Walking through a minibinder designed against a fungal cell wall protein

The target is a protein annotated as "Cell wall beta-glucan synthesis", from the fungal family Botryosphaeriaceae, and the sequence used may be only one domain of it.

Target sequence: MYFPTTTLLTGLIASLAAVASAQSGNPITVPAAKQINPAGKPFDIKWEPTTDGKVSLTLWKGATTNLQNITNIAENIDNSGTYTWTPPKSLAKAADYAVKLDAADGSFQYSSQFEISEA

The binder is a 90-residue minibinder, a small helical protein. Its starting sequence, the first reference, was this.

Starting binder: QSIAKRALIAVERKIKRGAYPDVYKDIKELLEKYFKQNGDDDDDDDVKIKDPKIRESLQFLGFVLQRKLKEDGNKDKDGKSILKLIRKLT

A model of the two together, with the target as the first chain:
């Protein structure tokens, strides 16, 4: 009895690896979880580029169950893996901020939540 | 069972077992908000959550879960199944 179980198992492993690769596009590495960034002081947003085309960065805030878009950071920039951002001094002090990256292919990534502190 | 109901059941099971309890509790809260607004388990052809605030927060939590699964070497098949259901809803 020839059962294609071995071929199916090999195909499943390859399919899982391919799905995992597609879902990991442009992971954001800075800001790190709970990183403290003073308002008015520049820091580099960092990610690992994996997609073609331009990217956009937006600032989000709130409870993990009620996250809201606050402002644009950068729109349609090169997917270089870095962007120097100066958080406006007018931003509320809080530790529930996140950066979202949107790629040209419709994929997206979030940073972990981080803090914007007083300067 | 709807996609959202299957996700809720799976998330409640993971909470009972203690894996990543904060992320699963947050996903549960969003799914419960969804059911409070929509009232039932309709087998609707439209599987995506229409309320953008619920959908956008669930997208964020899907990313948080995905990151945790990768840190653990992508070995938790139940967590990956929950992630797949969340992606269908968003």
């Amino acid at each position: 009895m020839y059962f294609p179980t071995t071929t199916l198992l090999t195909g499943l492993i390859a399919s899982l690896a391919a799905v995992a690769s597609a879902q990991s596009g442009n992971p954001i590495t800075v800001p790190a979880a709970k990183q403290i960034n003073p308002a008015g002081k520049p820091f580099d947003i960092k990610w690992e580029p994996t997609t073609d085309g331009k990217v956009s960065l937006t600032l989000w805030k709130g409870a993990t169950t009620n996250l809201q878009n606050i402002t644009n950071i950068a729109e349609n920039i090169d997917n270089s893996g870095t962007y120097t951002w100066t958080p406006p001094k007018s931003l509320a002090k809080a530790a529930d901020y996140a950066v979202k990256l949107d790629a040209a292919d419709g994929s997206f990534q979030y940073s972990s939540q981080f803090e914007i502190s007083e300067a | 069972q709807s996609i959202a109901k299957r996700a809720l059941i799976a998330v409640e099971r993971k909470i009972k077992r203690g894996a990543y309890p904060d992320v699963y509790k947050d996903i549960k809260e969003l799914l419960e908000k969804y059911f409070k607004q929509n009232g039932d388990d309709d087998d609707d052809d439209d599987v995506k959550i229409k309320d953008p605030k619920i959908r956008e927060s669930l997208q964020f939590l899907g990313f948080v879960l995905q990151r945790k699964l990768k840190e653990d070497g992508n070995k938790d098949k139940d967590g990956k199944s929950i992630l797949k259901l969340i992606r269908k809803l968003t």

Every structure, contact and outcome below was computed, not measured at the bench, so any of the predicted effects on binding may be mistaken. Each mutant was built from the reference, meaning the best design so far, and replaced it only if it was predicted to bind better.

The starting binder met the target mostly through its helix 3. There, F60 sat against the target's T64, L67, Y110 and Q113, a mixed patch of nonpolar, polar and aromatic side chains. One turn earlier, the binder's S57 made H-bonds to the backbone of the target's T65, N66 and L67, a loop, and also touched T65. Binder residues E56, Q59 and L61 packed against W60, F108 and T64 of the target, while F63 lay on Y110 and S111, and R67 made an H-bond to S112. Helix 2 added D26, E29 and L30 around the target's T64 and T65. At the other end of the site, R87 on helix 4 rested on the target's Q23.

The first mutant carried the swap E12K, on helix 1 of the binder. E12 had no steady contact with the target. The swap was predicted to leave binding about unchanged, so the reference stayed as it was. K12 made no steady contact either. Reversing a charge probably matters little at a position that does not meet the target.

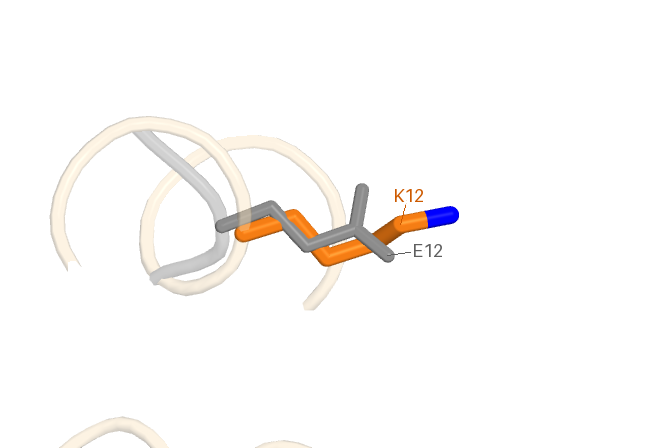
Close-up of E12K, with the old side chain in gray and the new one in orange, and the old binder laid onto the new pose; no target residue is close enough to be drawn. Dashes in these pictures mark polar contacts in a single prediction; the text counts only contacts that most of the models share.

The next mutant combined S57A and K70R, both on helix 3. S57 held the backbone of the target's T65, N66 and L67 by H-bonds, while K70 had no steady contact. Together the swaps were predicted to diminish binding, and the reference was kept. The model could not place this mutant with confidence, so no new contacts can be read. Alanine cannot make the side-chain H-bonds that serine made, which may have contributed, but the pair does not show which swap did the harm.

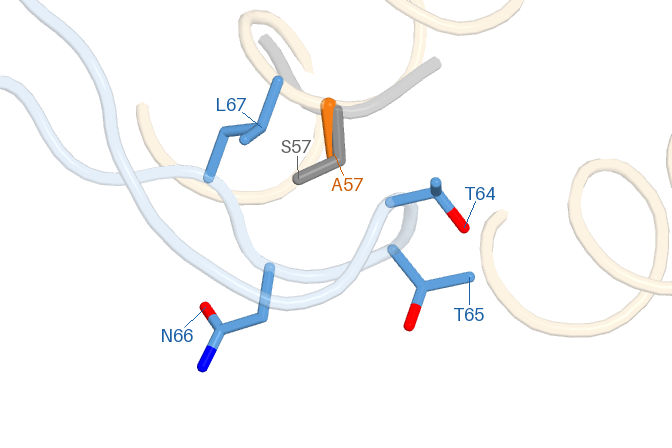
Close-up of S57A, with the target's T65, N66, L67 and nearby T64.

D72E came next, near the end of helix 3. D72 had no steady contact with the target. The complex was predicted to be neither stabilized nor destabilized to any clear degree, and the reference did not change. E72 also made no steady contact, although the binder's pose shifted somewhat. Both side chains are acidic and differ little in size, which fits the small effect.

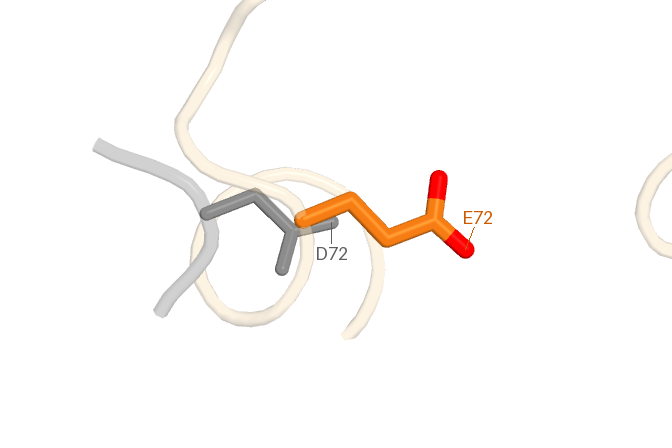
Close-up of D72E; no target residue is close enough to be drawn.

The swap L83F put an aromatic ring on helix 4, at a position where leucine had made no steady target contact. This mutant was predicted to destabilize the complex, and it was set aside. Its pose was uncertain, and the old contacts do not explain the loss. Phenylalanine is bulkier than leucine, so crowding is possible, but that is a guess.

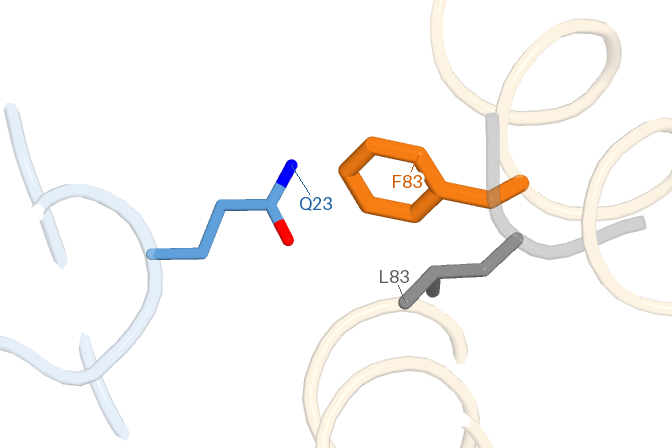
Close-up of L83F, laid onto the earlier design's pose, with the target's Q23.

K70T then tested position 70 on helix 3 by itself. In the reference, K70 still had no steady contact with the target. The swap was predicted to diminish binding, so lysine stayed. No reliable placement came out of the model for T70. The swap removes a positive charge and shortens the side chain, yet the contacts give no direct reason for the loss.

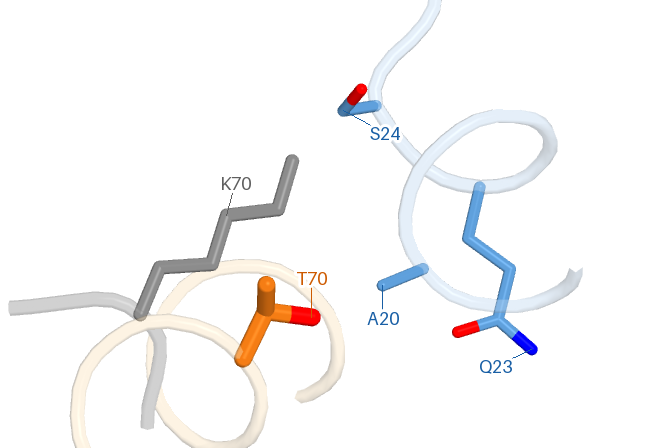
Close-up of K70T, laid onto the earlier design's pose, with the target's A20, Q23 and S24.

Another mutant paired K28R on helix 2 with L61T on helix 3. K28 had no steady contact, and L61 packed against the target's T64. Predicted binding was about level with the reference, which was retained. R28 remained without a steady contact, and T61 still packed against T64, though the pose moved. One swap kept the positive charge and the other kept the contact, which may be why so little changed.

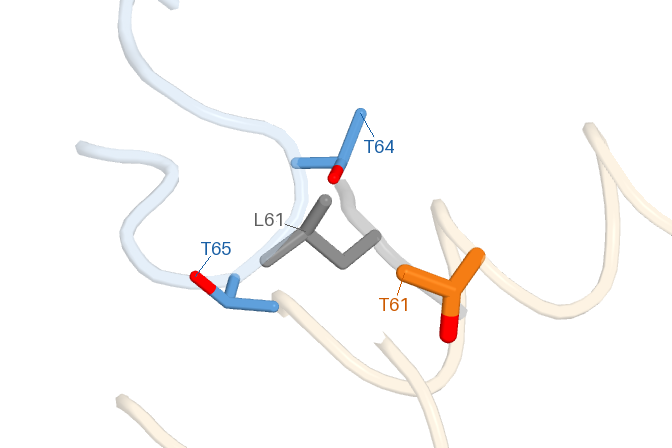
Close-up of L61T, with the target's T64 and T65.

F60L changed the large aromatic residue in the middle of helix 3, the one that packed against the target's T64, L67, Y110 and Q113. Here the swap was predicted to diminish binding greatly, and F60 was kept. The mutant had no trustworthy pose, so its contacts are unknown. Leucine is nonpolar too, but it is smaller and has no ring, so it probably fills this patch less well.

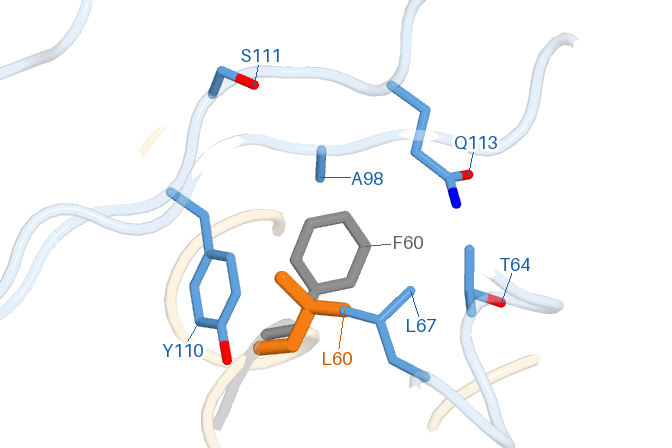
Close-up of F60L, laid onto the earlier design's pose, with the target's T64, L67, A98, Y110, S111 and Q113.

S57M returned to position 57, this time with no second swap. S57 still made its H-bonds to the backbone of the target's T65, N66 and L67. Methionine there was predicted to destabilize the complex, and serine remained in the reference. Again the model was unsure where the mutant sat. Methionine is larger than serine and lacks its hydroxyl, so losing those H-bonds is a likely reason.

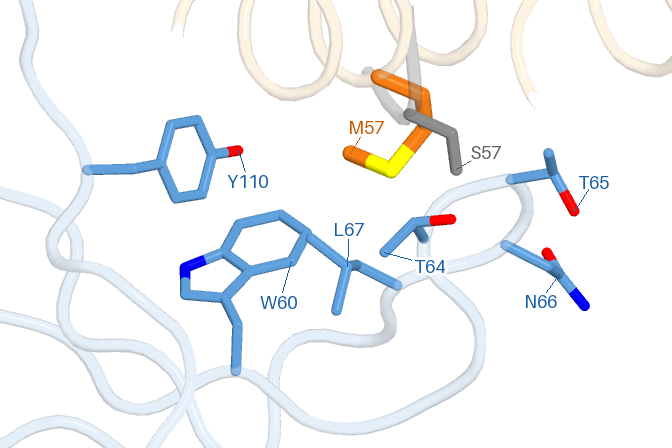
Close-up of S57M, with the target's W60, T64, T65, N66, L67 and Y110.

The next mutant joined F63S on helix 3 with K84R on helix 4. F63 packed against the target's Y110 and S111, and K84 had no steady contact. The pair was predicted to boost binding by a large margin, so both swaps were carried forward in a new reference. S63 made H-bonds to the target's Q109 and to the backbone of Y110, and still packed on Y110. R84 had no steady contact. Nearby, the binder's F60 now also reached A98, Q66 made an H-bond to Q109, and R67 made one to the backbone of Y110, while L61 let go of T64. A small polar side chain seems to suit this spot, but the two swaps were never separated, so the gain belongs to the pair.

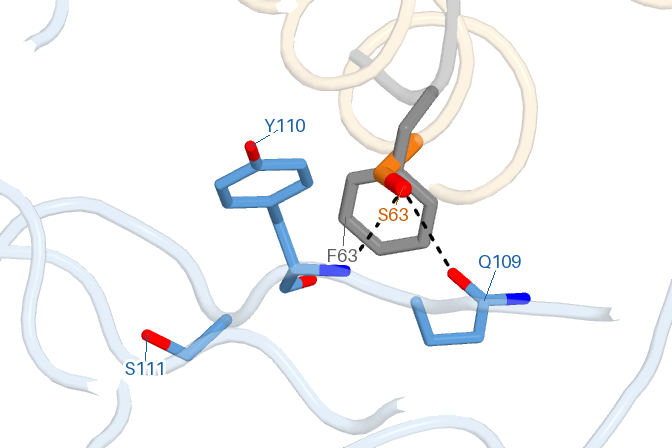
Close-up of F63S, with the target's Q109, Y110 and S111.

K80L was made on that new reference. K80, on helix 4, had no steady contact with the target. The swap was predicted to stabilize the complex, by a clear but smaller step, and L80 joined the reference alongside S63 and R84. L80 came only lightly against the target's V19 and A22, and the binder's R87 now packed on S24. In exchange, Q66 lost an H-bond to the backbone of Q23, and L83 lost its packing on Q23. A nonpolar leucine probably sits better than a charged lysine beside the nonpolar V19 and A22.

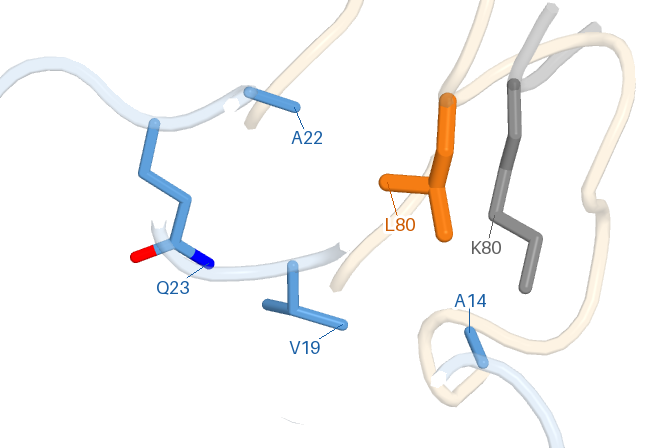
Close-up of K80L, with the target's A14, V19, A22 and Q23.

R67P and K70E came together on helix 3. In the current reference, R67 made H-bonds to S112 and to the backbone of Y110 and packed on S112, and K70 formed a salt bridge with the target's E48. The double mutant was predicted to diminish binding severely, and it was dropped. P67 had no steady contact, and E70 only grazed Q23. H-bonds from the binder's Q59 to K100 and from Q66 to Q109 went too, as did the packing of R84 on A22. Glutamate has the same charge as E48, and proline cannot replace arginine's H-bonds, but the shares of the two swaps cannot be told apart.

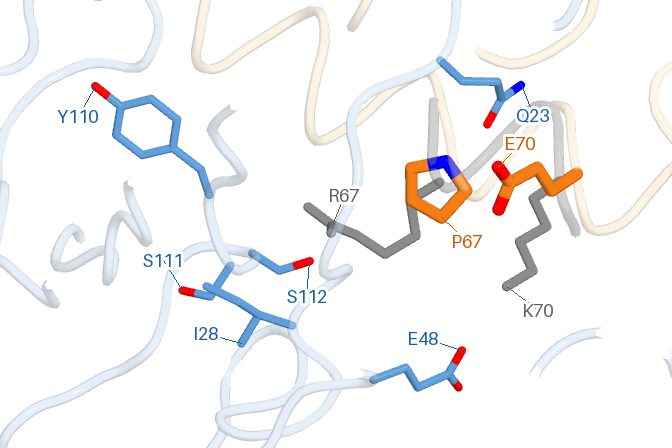
Close-up of R67P and K70E, with the target's Q23, I28, E48, Y110, S111 and S112.

F60M tried another nonpolar side chain at position 60, where F60 packed against the target's T64, L67, A98, Y110 and Q113. This swap was predicted to diminish binding, and phenylalanine stayed. M60 kept every one of those contacts except A98. The binder's E56 gained packing on K100 and Y110, but E29 lost its H-bond to T65, and S57 exchanged an H-bond to the backbone of L67 for one to that of T64. As with leucine, the missing aromatic ring is a plausible cause.

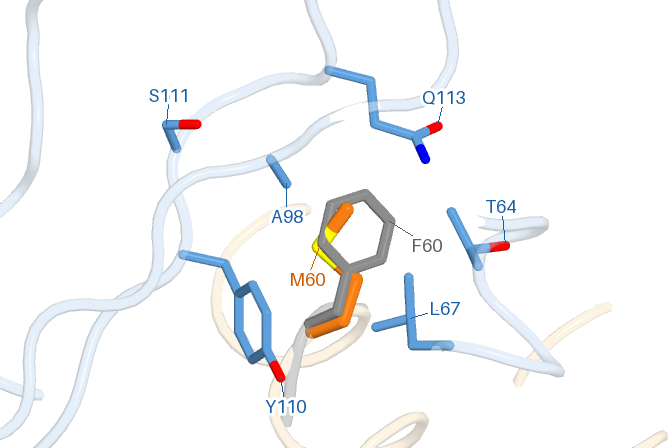
Close-up of F60M, with the target's T64, L67, A98, Y110, S111 and Q113.

Q66D and R67Y changed two neighbors on helix 3. Q66 packed on the target's Q23 and made H-bonds to Q109 and to the backbone of S24, while R67 held S112 and the backbone of Y110. The double mutant was predicted to destabilize the complex, so neither swap was kept. D66 still met Q23 and S24 but lost Q109. Y67 made H-bonds to the backbone of I28 and Y110 and packed on Q109, but no longer reached S112. Farther along the helix, the binder's E56 lost its salt bridge with K100 and its H-bond to Y110. New contacts therefore did not make up for the old ones, and the blame cannot be divided.

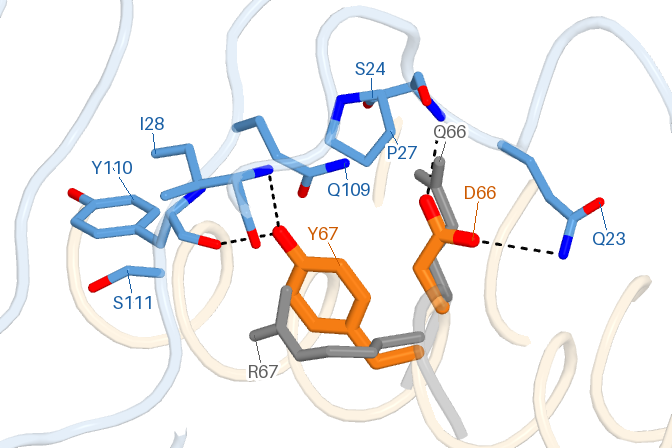
Close-up of R67Y and Q66D, with the target's Q23, S24, P27, I28, Q109, Y110 and S111.

S63N replaced one small polar residue with a larger one. S63 made H-bonds to the target's Q109 and to the backbone of Y110, and packed on Y110. The mutant was predicted to diminish binding by a wide margin, leaving serine in place. N63 kept an H-bond to Q109 and packed on F108 and Q109, but its contacts with Y110 were gone. The binder's Q59 also lost Y110, Q66 lost its H-bond to Q109, and R67 no longer packed on S112. Asparagine is polar too, so its extra size is the likelier problem.

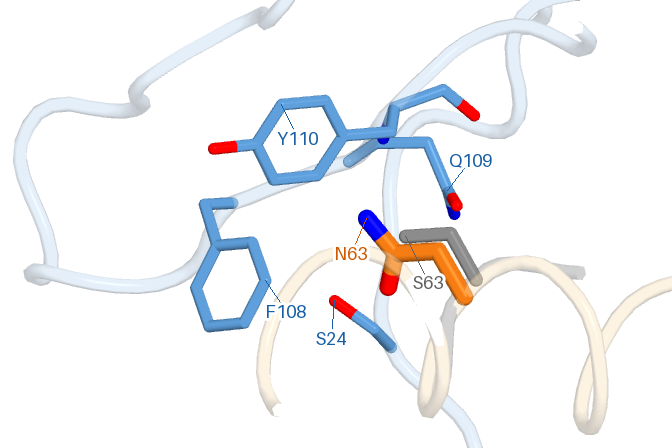
Close-up of S63N, with the target's S24, F108, Q109 and Y110.

R67T tested position 67 without a partner swap. R67 was still making H-bonds to S112 and to the backbone of Y110. Threonine was predicted to destabilize the complex, and the arginine was retained. T67 made no steady contact with the target, and the binder's E56 lost both its salt bridge with K100 and its H-bond to Y110, while Q66 lost Q109. Threonine is much shorter than arginine and probably could not reach the same partners.

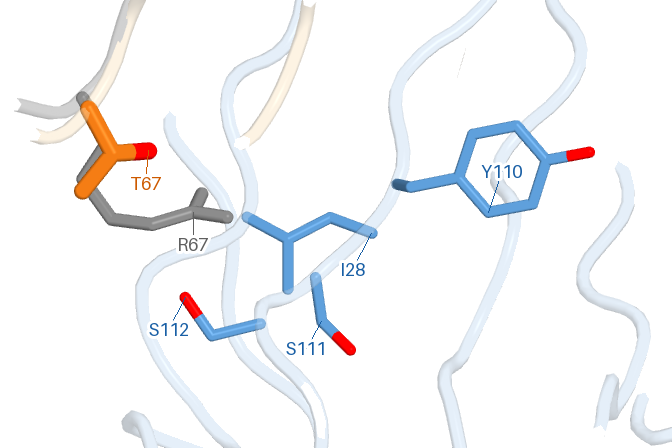
Close-up of R67T, with the target's I28, Y110, S111 and S112.

L30P moved to helix 2, where L30 packed on the target's T65. Binding was predicted to be diminished by this swap, and the reference kept its leucine. P30 had no steady contact. Its neighbors suffered as well: D26 lost T64 and T65, and E29 lost its H-bond to T65, though S57 gained one to the backbone of T64. Proline fits poorly within a helix, so it may have disturbed this whole edge.

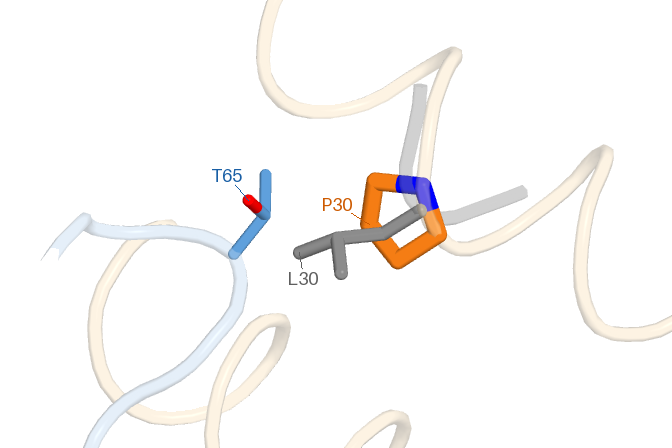
Close-up of L30P, with the target's T65.

F60E put a negative charge where F60 packed against the target's T64, L67, A98, Y110 and Q113. The swap was predicted to destabilize the complex strongly, and F60 was kept. The mutant could not be placed with confidence. A charged side chain with no ring is a poor match for a patch that includes L67, A98 and Y110.

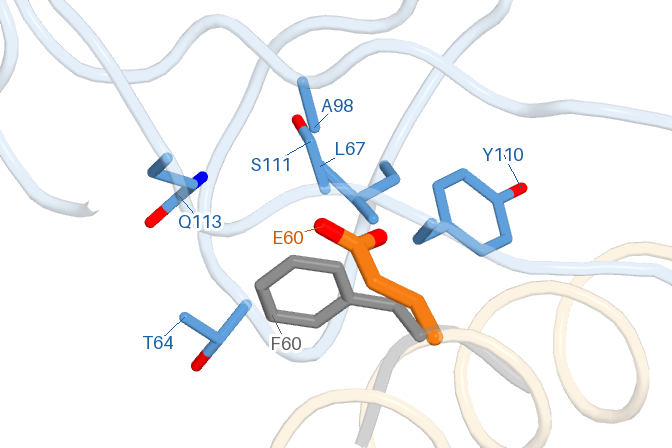
Close-up of F60E, laid onto the earlier design's pose, with the target's T64, L67, A98, Y110, S111 and Q113.

The best design overall was therefore the starting binder with F63S, K84R and K80L. It was predicted to bind far better than the start, and its modelled interface was a confident one.

Final binder: QSIAKRALIAVERKIKRGAYPDVYKDIKELLEKYFKQNGDDDDDDDVKIKDPKIRESLQFLGSVLQRKLKEDGNKDKDGLSILRLIRKLT

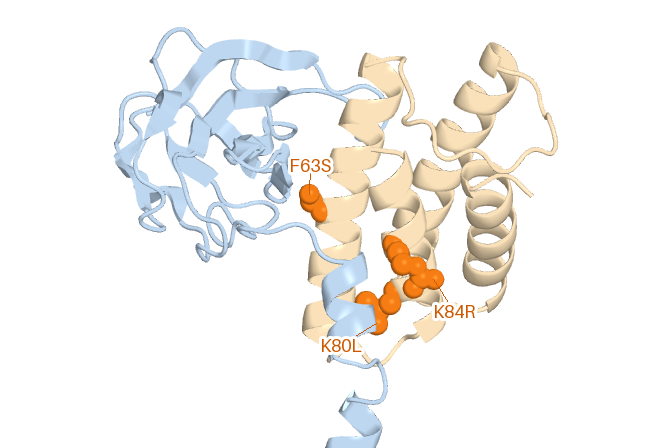
The whole final complex, with the target in pale blue, the binder in pale orange, and the side chains that differ from the start as orange spheres.

What does this target want from a binder? The predictions favor a helix 3 that carries most of the interface. Position 60 needs a large aromatic side chain: leucine, methionine and glutamate all did worse against T64, L67, A98, Y110 and Q113. Position 57 favors serine, whose H-bonds hold the loop backbone at T65 to L67. Methionine alone was worse there, and alanine was worse alongside another swap. Position 63 appears to want something small and polar beside Q109 and Y110. Asparagine was much worse, while the gain from replacing phenylalanine came with K84R and is shared with it.

Position 67 favors a long arginine that can reach Y110 and S112. Threonine alone was worse, and proline and tyrosine were worse in pairs. Lysine looks best at position 70, where it can pair with the target's E48 in the final pose, although the loss with threonine came before that contact was seen. On helix 2, leucine at position 30 is favored over proline beside T65. On helix 4, a nonpolar residue at position 80 suits V19 and A22, while phenylalanine at 83 is best avoided, for reasons the contacts leave open. Positions 12 and 72 tolerated the one swap tried at each, as did 28 and 61 when changed together, so they seem less promising places to look for gains.